Q: The target is an acyl-CoA thioester hydrolase from Youngiibacter, and the sequence shown may be only one domain of it. Target sequence: MDKLIRYEHAAQYYETDMMGVIHHSNYIRWFEEARVDLLGKLGMPYRDMEDQGLIIPVLSASAEYKSMVRYGDTVYITPKLISLTPVRMTMEYTVTDKITGDIRTIGSTSHAFLNSNLKPIAIKKTHRDIYELLLEAVGKDLF
The binder is a 64-residue minibinder. Starting binder sequence: GKLTEEEEDEIYEARAKEASKEADELYEELKKAGFSPEEIYRELMQFYSEAITAMEEAVEELNQ
Where on the target does the binder sit, and what does it present there?

A: In the model, two binder helices lie across a patch made of strand residues L59, T85, R88 and A112, loop residues P57, V58, P86, V87, L114, L118, K119, P120, I121 and A122, and helix residues K124 and K125. The patch is greasy in the middle, with positive charges around it. Binder helix 1 brings acids to the lysines: E5 and D9 pair with K124, E6 and E13 with K125, and D24 with K119. Its Y12 packs against T85, P86 and V87, and its A16 against I121. Helix 2 covers the greasy part: M45 meets P57, Y48 meets L114, L118 and P120, S49 meets L59, I52 meets V87, R88 and A112, and M55 meets V87. T53 hydrogen-bonds to R88, while E56 forms a salt bridge with R88 and a hydrogen bond to T85. The structures and the effects are all computed, not measured: each effect comes from comparing a structure prediction model's scores for the interface.

Q: The first trial is S20D + S49Y, one edit on each helix. How does it compare with the parent sequence?

A: The pair is predicted to be severely damaging, so the parent sequence stays as it is. S20 only grazes the target's K119 and P120, and D20 gains a salt bridge with K119. S49 packs on the target's L59, and so does Y49. The listed contacts therefore don't explain the drop. Tyrosine is much larger than serine and may crowd the space near L59, but with two edits made together neither can be blamed.

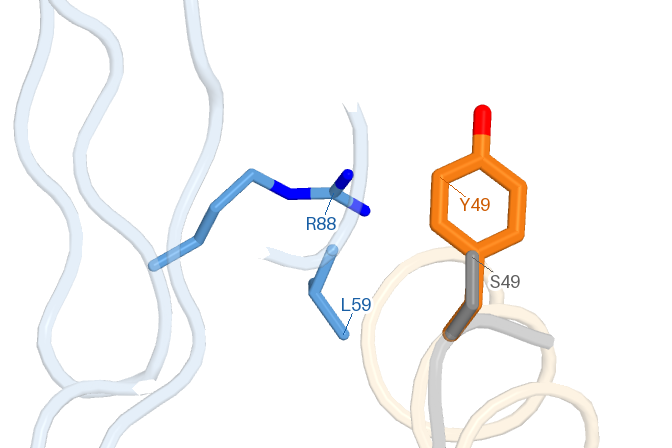
Close-up of S49Y beside the target's L59 and R88, with the old side chain in gray, the new one in orange and the target's residues in blue. Throughout, dashed lines are the polar contacts of just the one model drawn; the discussion ignores those that don't recur across predictions.

Q: Next is D24F on helix 1, which replaces an acid with an aromatic ring. What happens?

A: This trial underperforms the parent sequence in silico, and the edit is not kept. D24 holds a salt bridge with the target's K119, whereas F24 only brushes against that lysine. The likely reason is charge: phenylalanine has none, so it cannot replace the attraction that aspartate offers to a lysine.

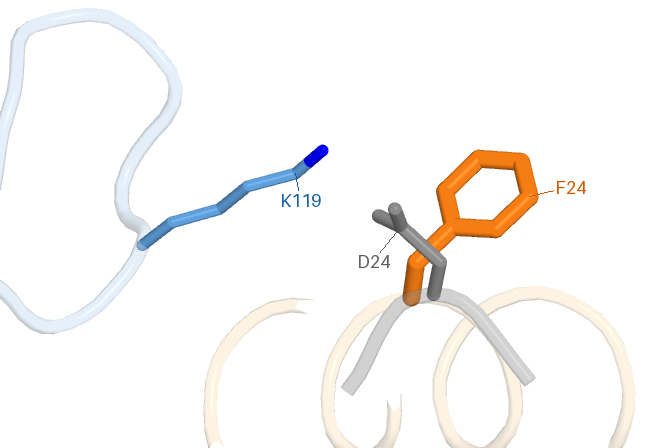
Close-up of D24F beside the target's K119.

Q: What about E6D, which keeps the charge on helix 1 but shortens the side chain?

A: It is predicted to be tolerated, with about the same result as the parent sequence, which is retained. E6 pairs with the target's K125, and the shorter D6 has no steady contact. Meanwhile the binder's D9 shifts its salt bridge from K124 to K125. That shift may be why little changes, since K125 still has an acidic partner.

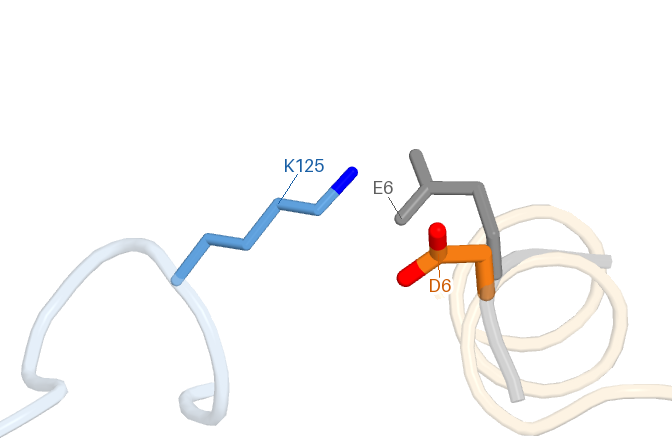
Close-up of E6D beside the target's K125.

Q: The following trial is A16G, also on helix 1. Does removing one methyl group matter?

A: Yes, by a wide margin: A16G is expected to be a much weaker binder, and alanine stays. A16 packs on the target's I121, while G16 only skims P120. The binder's M45 picks up a contact with L114, which evidently doesn't compensate. A plausible reason is that glycine has no side chain to fill the space and also makes a helix more flexible.

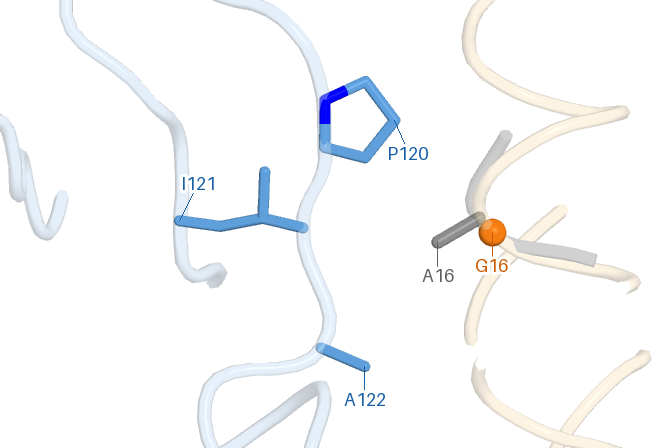
Close-up of A16G beside the target's P120, I121 and A122.

Q: I52F + E56K changes two neighboring contact positions on helix 2. What is its effect?

A: It falls far below the parent sequence in silico and is dropped. In the parent, I52 packs on the target's V87, R88 and A112, while E56 pairs with R88, hydrogen-bonds to T85 and packs on both. After the edits, the model cannot place either new side chain with confidence. K56 would bring a positive charge toward the positive R88, a likely source of trouble, though the trial cannot separate that from the effect of the bulkier F52.

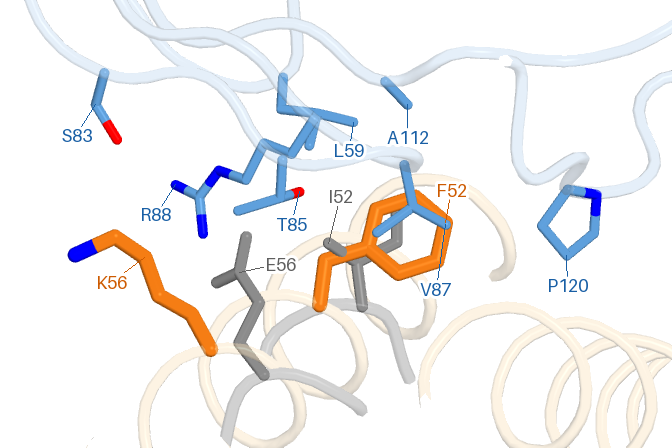
Close-up of I52F and E56K beside the target's L59, S83, T85, V87, R88, A112 and P120.

Q: I52V + M55Y is milder at position 52, and it puts an aromatic ring at 55. Is it accepted?

A: No, the pair is predicted to be highly damaging, and the parent sequence stands. V52 still packs on the target's V87 and R88 but loses A112, which fits valine being smaller than isoleucine. Y55 keeps the contact with V87 that M55 has, and the binder's S20 gains one with P120. The one lost contact looks small beside so large a drop, and the trial doesn't show which edit matters more.

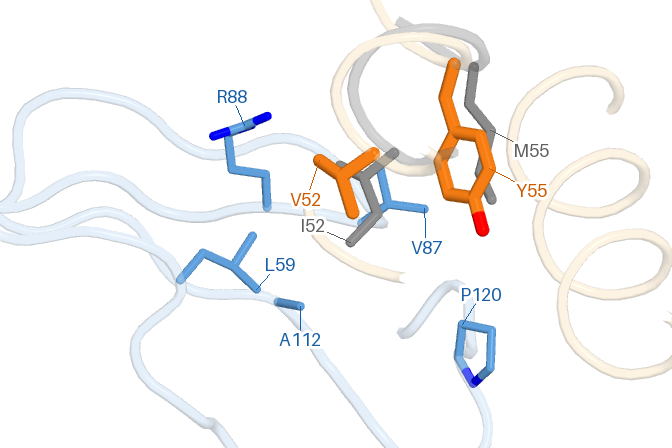
Close-up of I52V and M55Y beside the target's L59, V87, R88, A112 and P120.

Q: Next comes S20Q + E56S, with a longer polar side chain on helix 1 and a shorter one on helix 2. How does it do?

A: It is expected to be a far weaker binder than the parent sequence, so neither edit is carried forward. Q20 does more than S20: it packs on the target's K119 and P120 and hydrogen-bonds to the backbone of P120. S56, however, merely grazes R88, so the salt bridge and the hydrogen bond to T85 are gone. The binder's T53 also loses its hydrogen bond to R88, and D9 its packing on K125. The loss of charge at 56 is the likelier cause, because serine cannot pair with an arginine as glutamate does, but the two edits are not tested apart here.

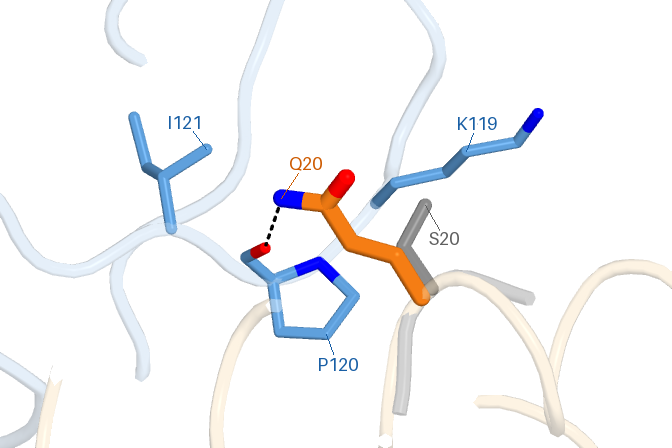
Close-up of S20Q beside the target's K119, P120 and I121.

Q: E5R reverses the charge at a position on helix 1. What follows?

A: E5R underperforms the parent sequence in silico, and E5 is kept. E5 packs on the target's K124 and forms a salt bridge with it. R5 instead sets a positive charge close to that positive lysine, and the binder's D9 stops packing on K125. Repulsion between like charges is the probable reason.

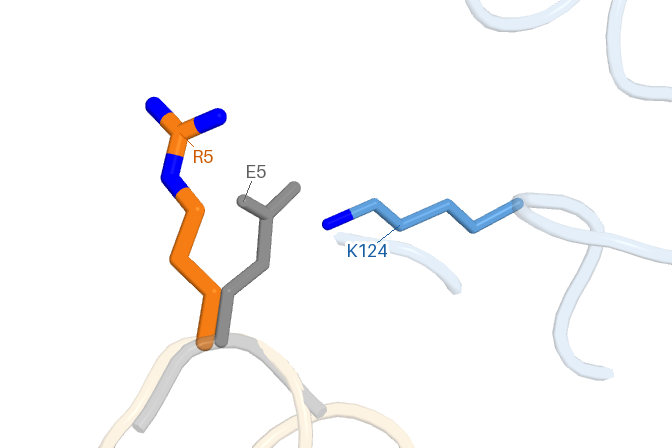
Close-up of E5R beside the target's K124.

Q: E5Y + Y48F touches both helices. What is the outcome?

A: The pair is predicted to be damaging, and the parent sequence remains. Y5 hardly meets the target's K124, so the salt bridge made by E5 is lost, and D9 moves its own bridge from K124 to K125. On helix 2, F48 still packs on L114 and P120 but gives up its packing on L118 and the hydrogen bond to that residue's backbone. Both edits remove a polar group that has a partner: the acid at 5 and the hydroxyl at 48. Either loss could contribute, and their shares are unknown.

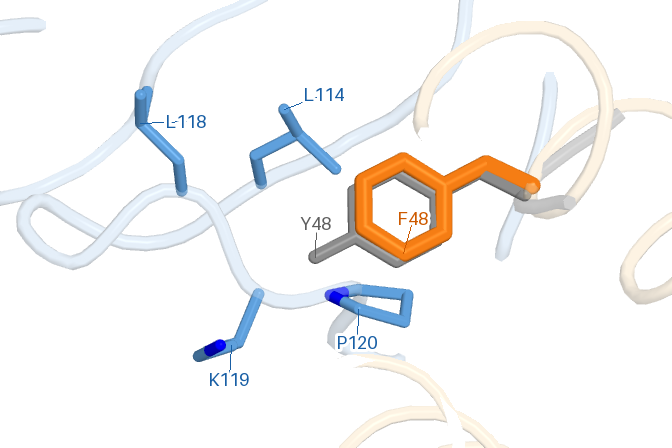
Close-up of Y48F beside the target's L114, L118, K119 and P120.

Q: M55K puts a charged side chain on helix 2 where a greasy one sits. Does the interface accept it?

A: No, M55K is expected to be a much weaker binder, so methionine stays. M55 packs on the target's V87, and the model finds no reliable position for K55. The likely reason is polarity, since a charged lysine is a poor substitute for methionine against a greasy valine.

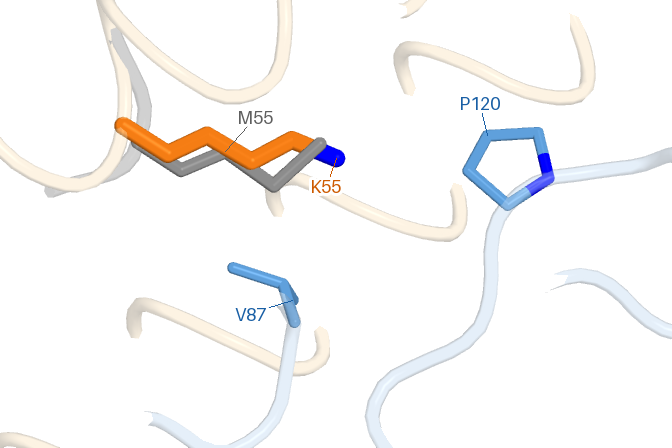
Close-up of M55K beside the target's V87 and P120.

Q: E56Q changes little but the charge at position 56 on helix 2. Is that enough to matter?

A: It is, and heavily: E56Q is predicted to be strongly damaging, and glutamate is retained. Q56 still hydrogen-bonds to the target's T85 and packs on T85 and R88, as E56 does. What disappears is the salt bridge with R88, along with the binder's S49 packing on L59. Because the two side chains are so alike in size and shape, the missing negative charge is the natural suspect.

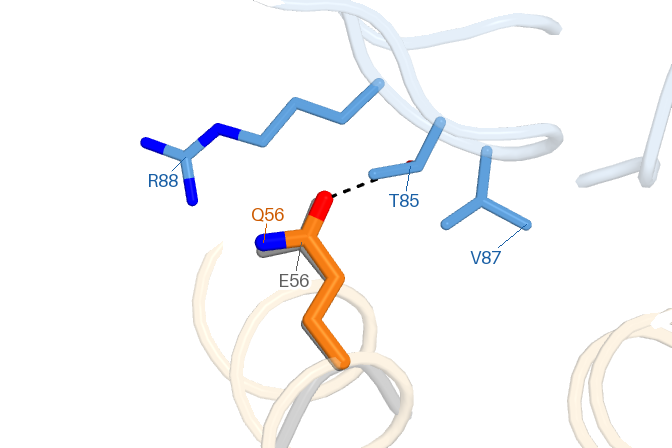
Close-up of E56Q beside the target's T85, V87 and R88.

Q: D9E lengthens an acid on helix 1. What does that do?

A: Very little: D9E is predicted to be tolerated, level with the parent sequence, which is left unchanged. E9 packs on the target's K124 and K125 just as D9 does, although the salt bridge with K124 is no longer seen. The negative charge still lies against two lysines, which may be why the edit is neutral.

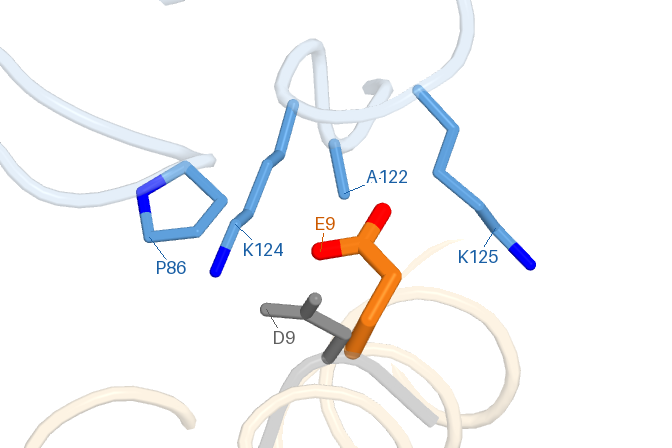
Close-up of D9E beside the target's P86, A122, K124 and K125.

Q: E5D + Y41W pairs a shorter acid on helix 1 with a larger aromatic side chain on helix 2. How does it fare?

A: It outperforms the parent sequence in silico, so both edits are carried forward into a new parent sequence. Y41 only grazes the target's P57, whereas W41 packs on L114 and L118. D5 barely reaches K124, losing the salt bridge that E5 makes, and D9 moves its bridge from K124 to K125. The large, greasy ring of tryptophan suits the two leucines and may account for the gain, but E5D comes with it and the trial does not isolate either edit.

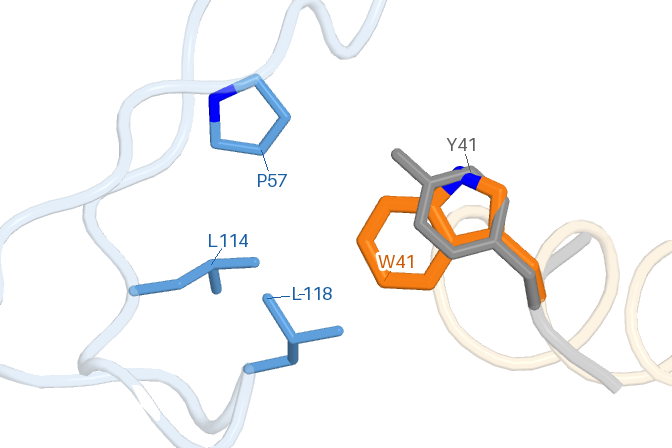
Close-up of Y41W beside the target's P57, L114 and L118.

Q: On that new parent sequence, I11V trims a greasy side chain on helix 1. Any effect?

A: None to speak of: I11V performs about the same, and isoleucine is kept. Neither I11 nor V11 has a steady contact with the target, and no other contact is recorded as changing. An edit that leaves the interface alone and swaps one greasy side chain for a similar one would be expected to do little.

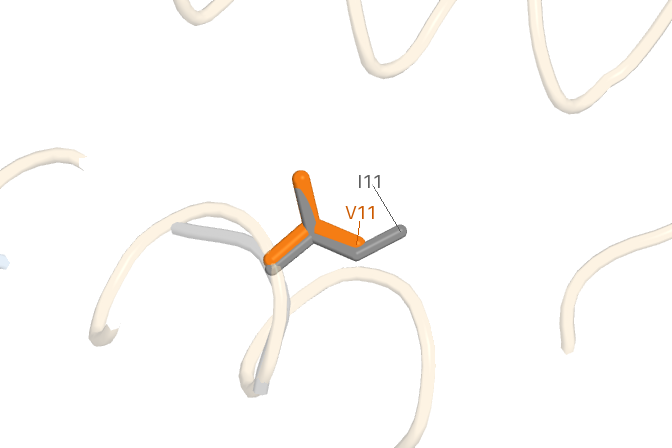
Close-up of I11V, with no target residue close enough to be drawn.

Q: S49N returns to position 49 on helix 2, this time with a modest polar side chain. Does it help?

A: It is predicted to be neutral, so serine remains in the parent sequence. S49 now only grazes the target's L59 and R88. N49 packs on L59 and hydrogen-bonds to R88, but the binder's W41 loses its packing on L114. The gain and the loss may roughly cancel.

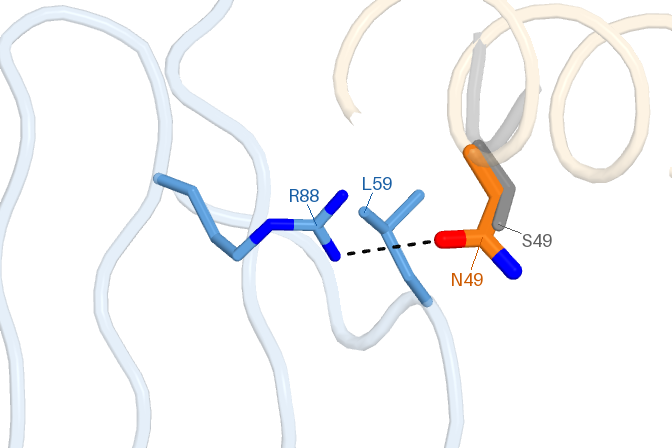
Close-up of S49N beside the target's L59 and R88.

Q: A16L goes the other way from glycine at position 16 on helix 1. What is the result?

A: A16L is expected to be a stronger binder than the parent sequence, and leucine is carried forward. A16 packs on the target's I121 alone, while L16 packs on V87, P120, I121 and A122. Around it, D5 and D9 now pair with K124, and S20 hydrogen-bonds to K119. In exchange, the salt bridges from E6 and D9 to K125 and Y12's packing on T85 are lost. The likely reason is size: leucine covers more of this greasy surface than alanine.

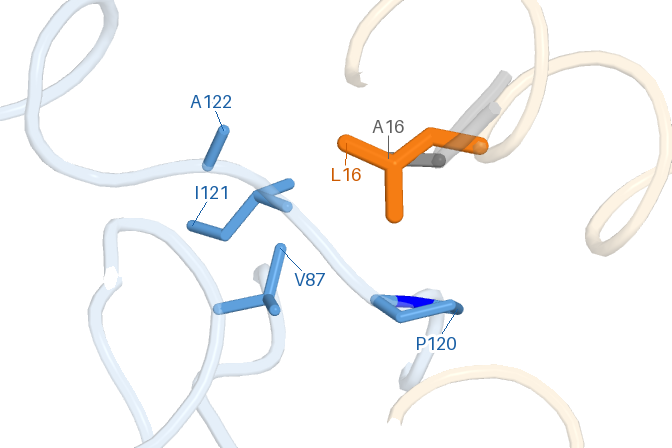
Close-up of A16L beside the target's V87, P120, I121 and A122.

Q: And Q46E, which adds a negative charge to helix 2?

A: Q46E is predicted to be tolerated without a clear gain or loss, so glutamine stays. Neither Q46 nor E46 has a steady contact with the target. The binder's E8 gains a salt bridge with K124, yet the overall result hardly moves, and the contacts don't say why.

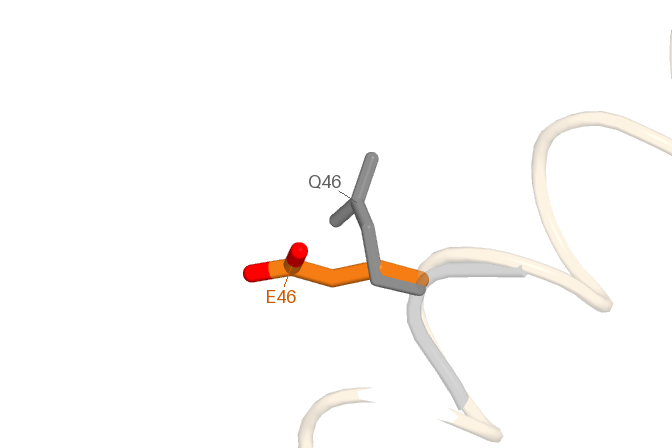
Close-up of Q46E, with no target residue close enough to be drawn.

Q: Which sequence is the overall best, and how does it differ from the start?

A: It is the parent sequence that carries E5D, Y41W and A16L, and it is predicted to be a far stronger binder than the starting design. Final binder sequence: GKLTDEEEDEIYEARLKEASKEADELYEELKKAGFSPEEIWRELMQFYSEAITAMEEAVEELNQ

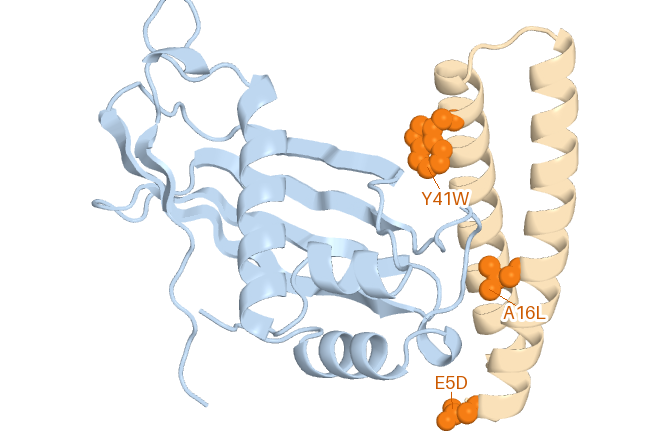
The whole final complex, with the target in pale blue, the binder in pale orange and the side chains that differ from the start as orange spheres.

Q: What does this target want from a binder?

A: The predictions favor a greasy center ringed by acids. On helix 1, position 16 wants a side chain with some bulk: leucine does better than alanine, and glycine far worse. Positions 5, 9 and 24 face lysines and favor acids. At 9, aspartate and glutamate do equally well. At 24, phenylalanine is worse. At 5, arginine is worse, and aspartate is present in the best design, though it was tested only alongside Y41W. Position 6 tolerates either acid.

On helix 2, position 56 should stay glutamate, since even glutamine is strongly damaging, and R88 appears to want a full negative charge. Position 55 should not be lysine. Position 52 favors isoleucine, and tryptophan at 41 looks useful against L114 and L118, but those two lessons rest on paired edits. So does the case for keeping the hydroxyl of Y48. Asparagine is tolerated at 49, while tyrosine there and both changes at 20 appear only in damaging pairs and remain unresolved.

What to avoid is positive charge facing the target's lysines or R88, and the loss of greasy contact around V87 and I121. New contacts alone are no guarantee, as several trials gain some and still fall behind.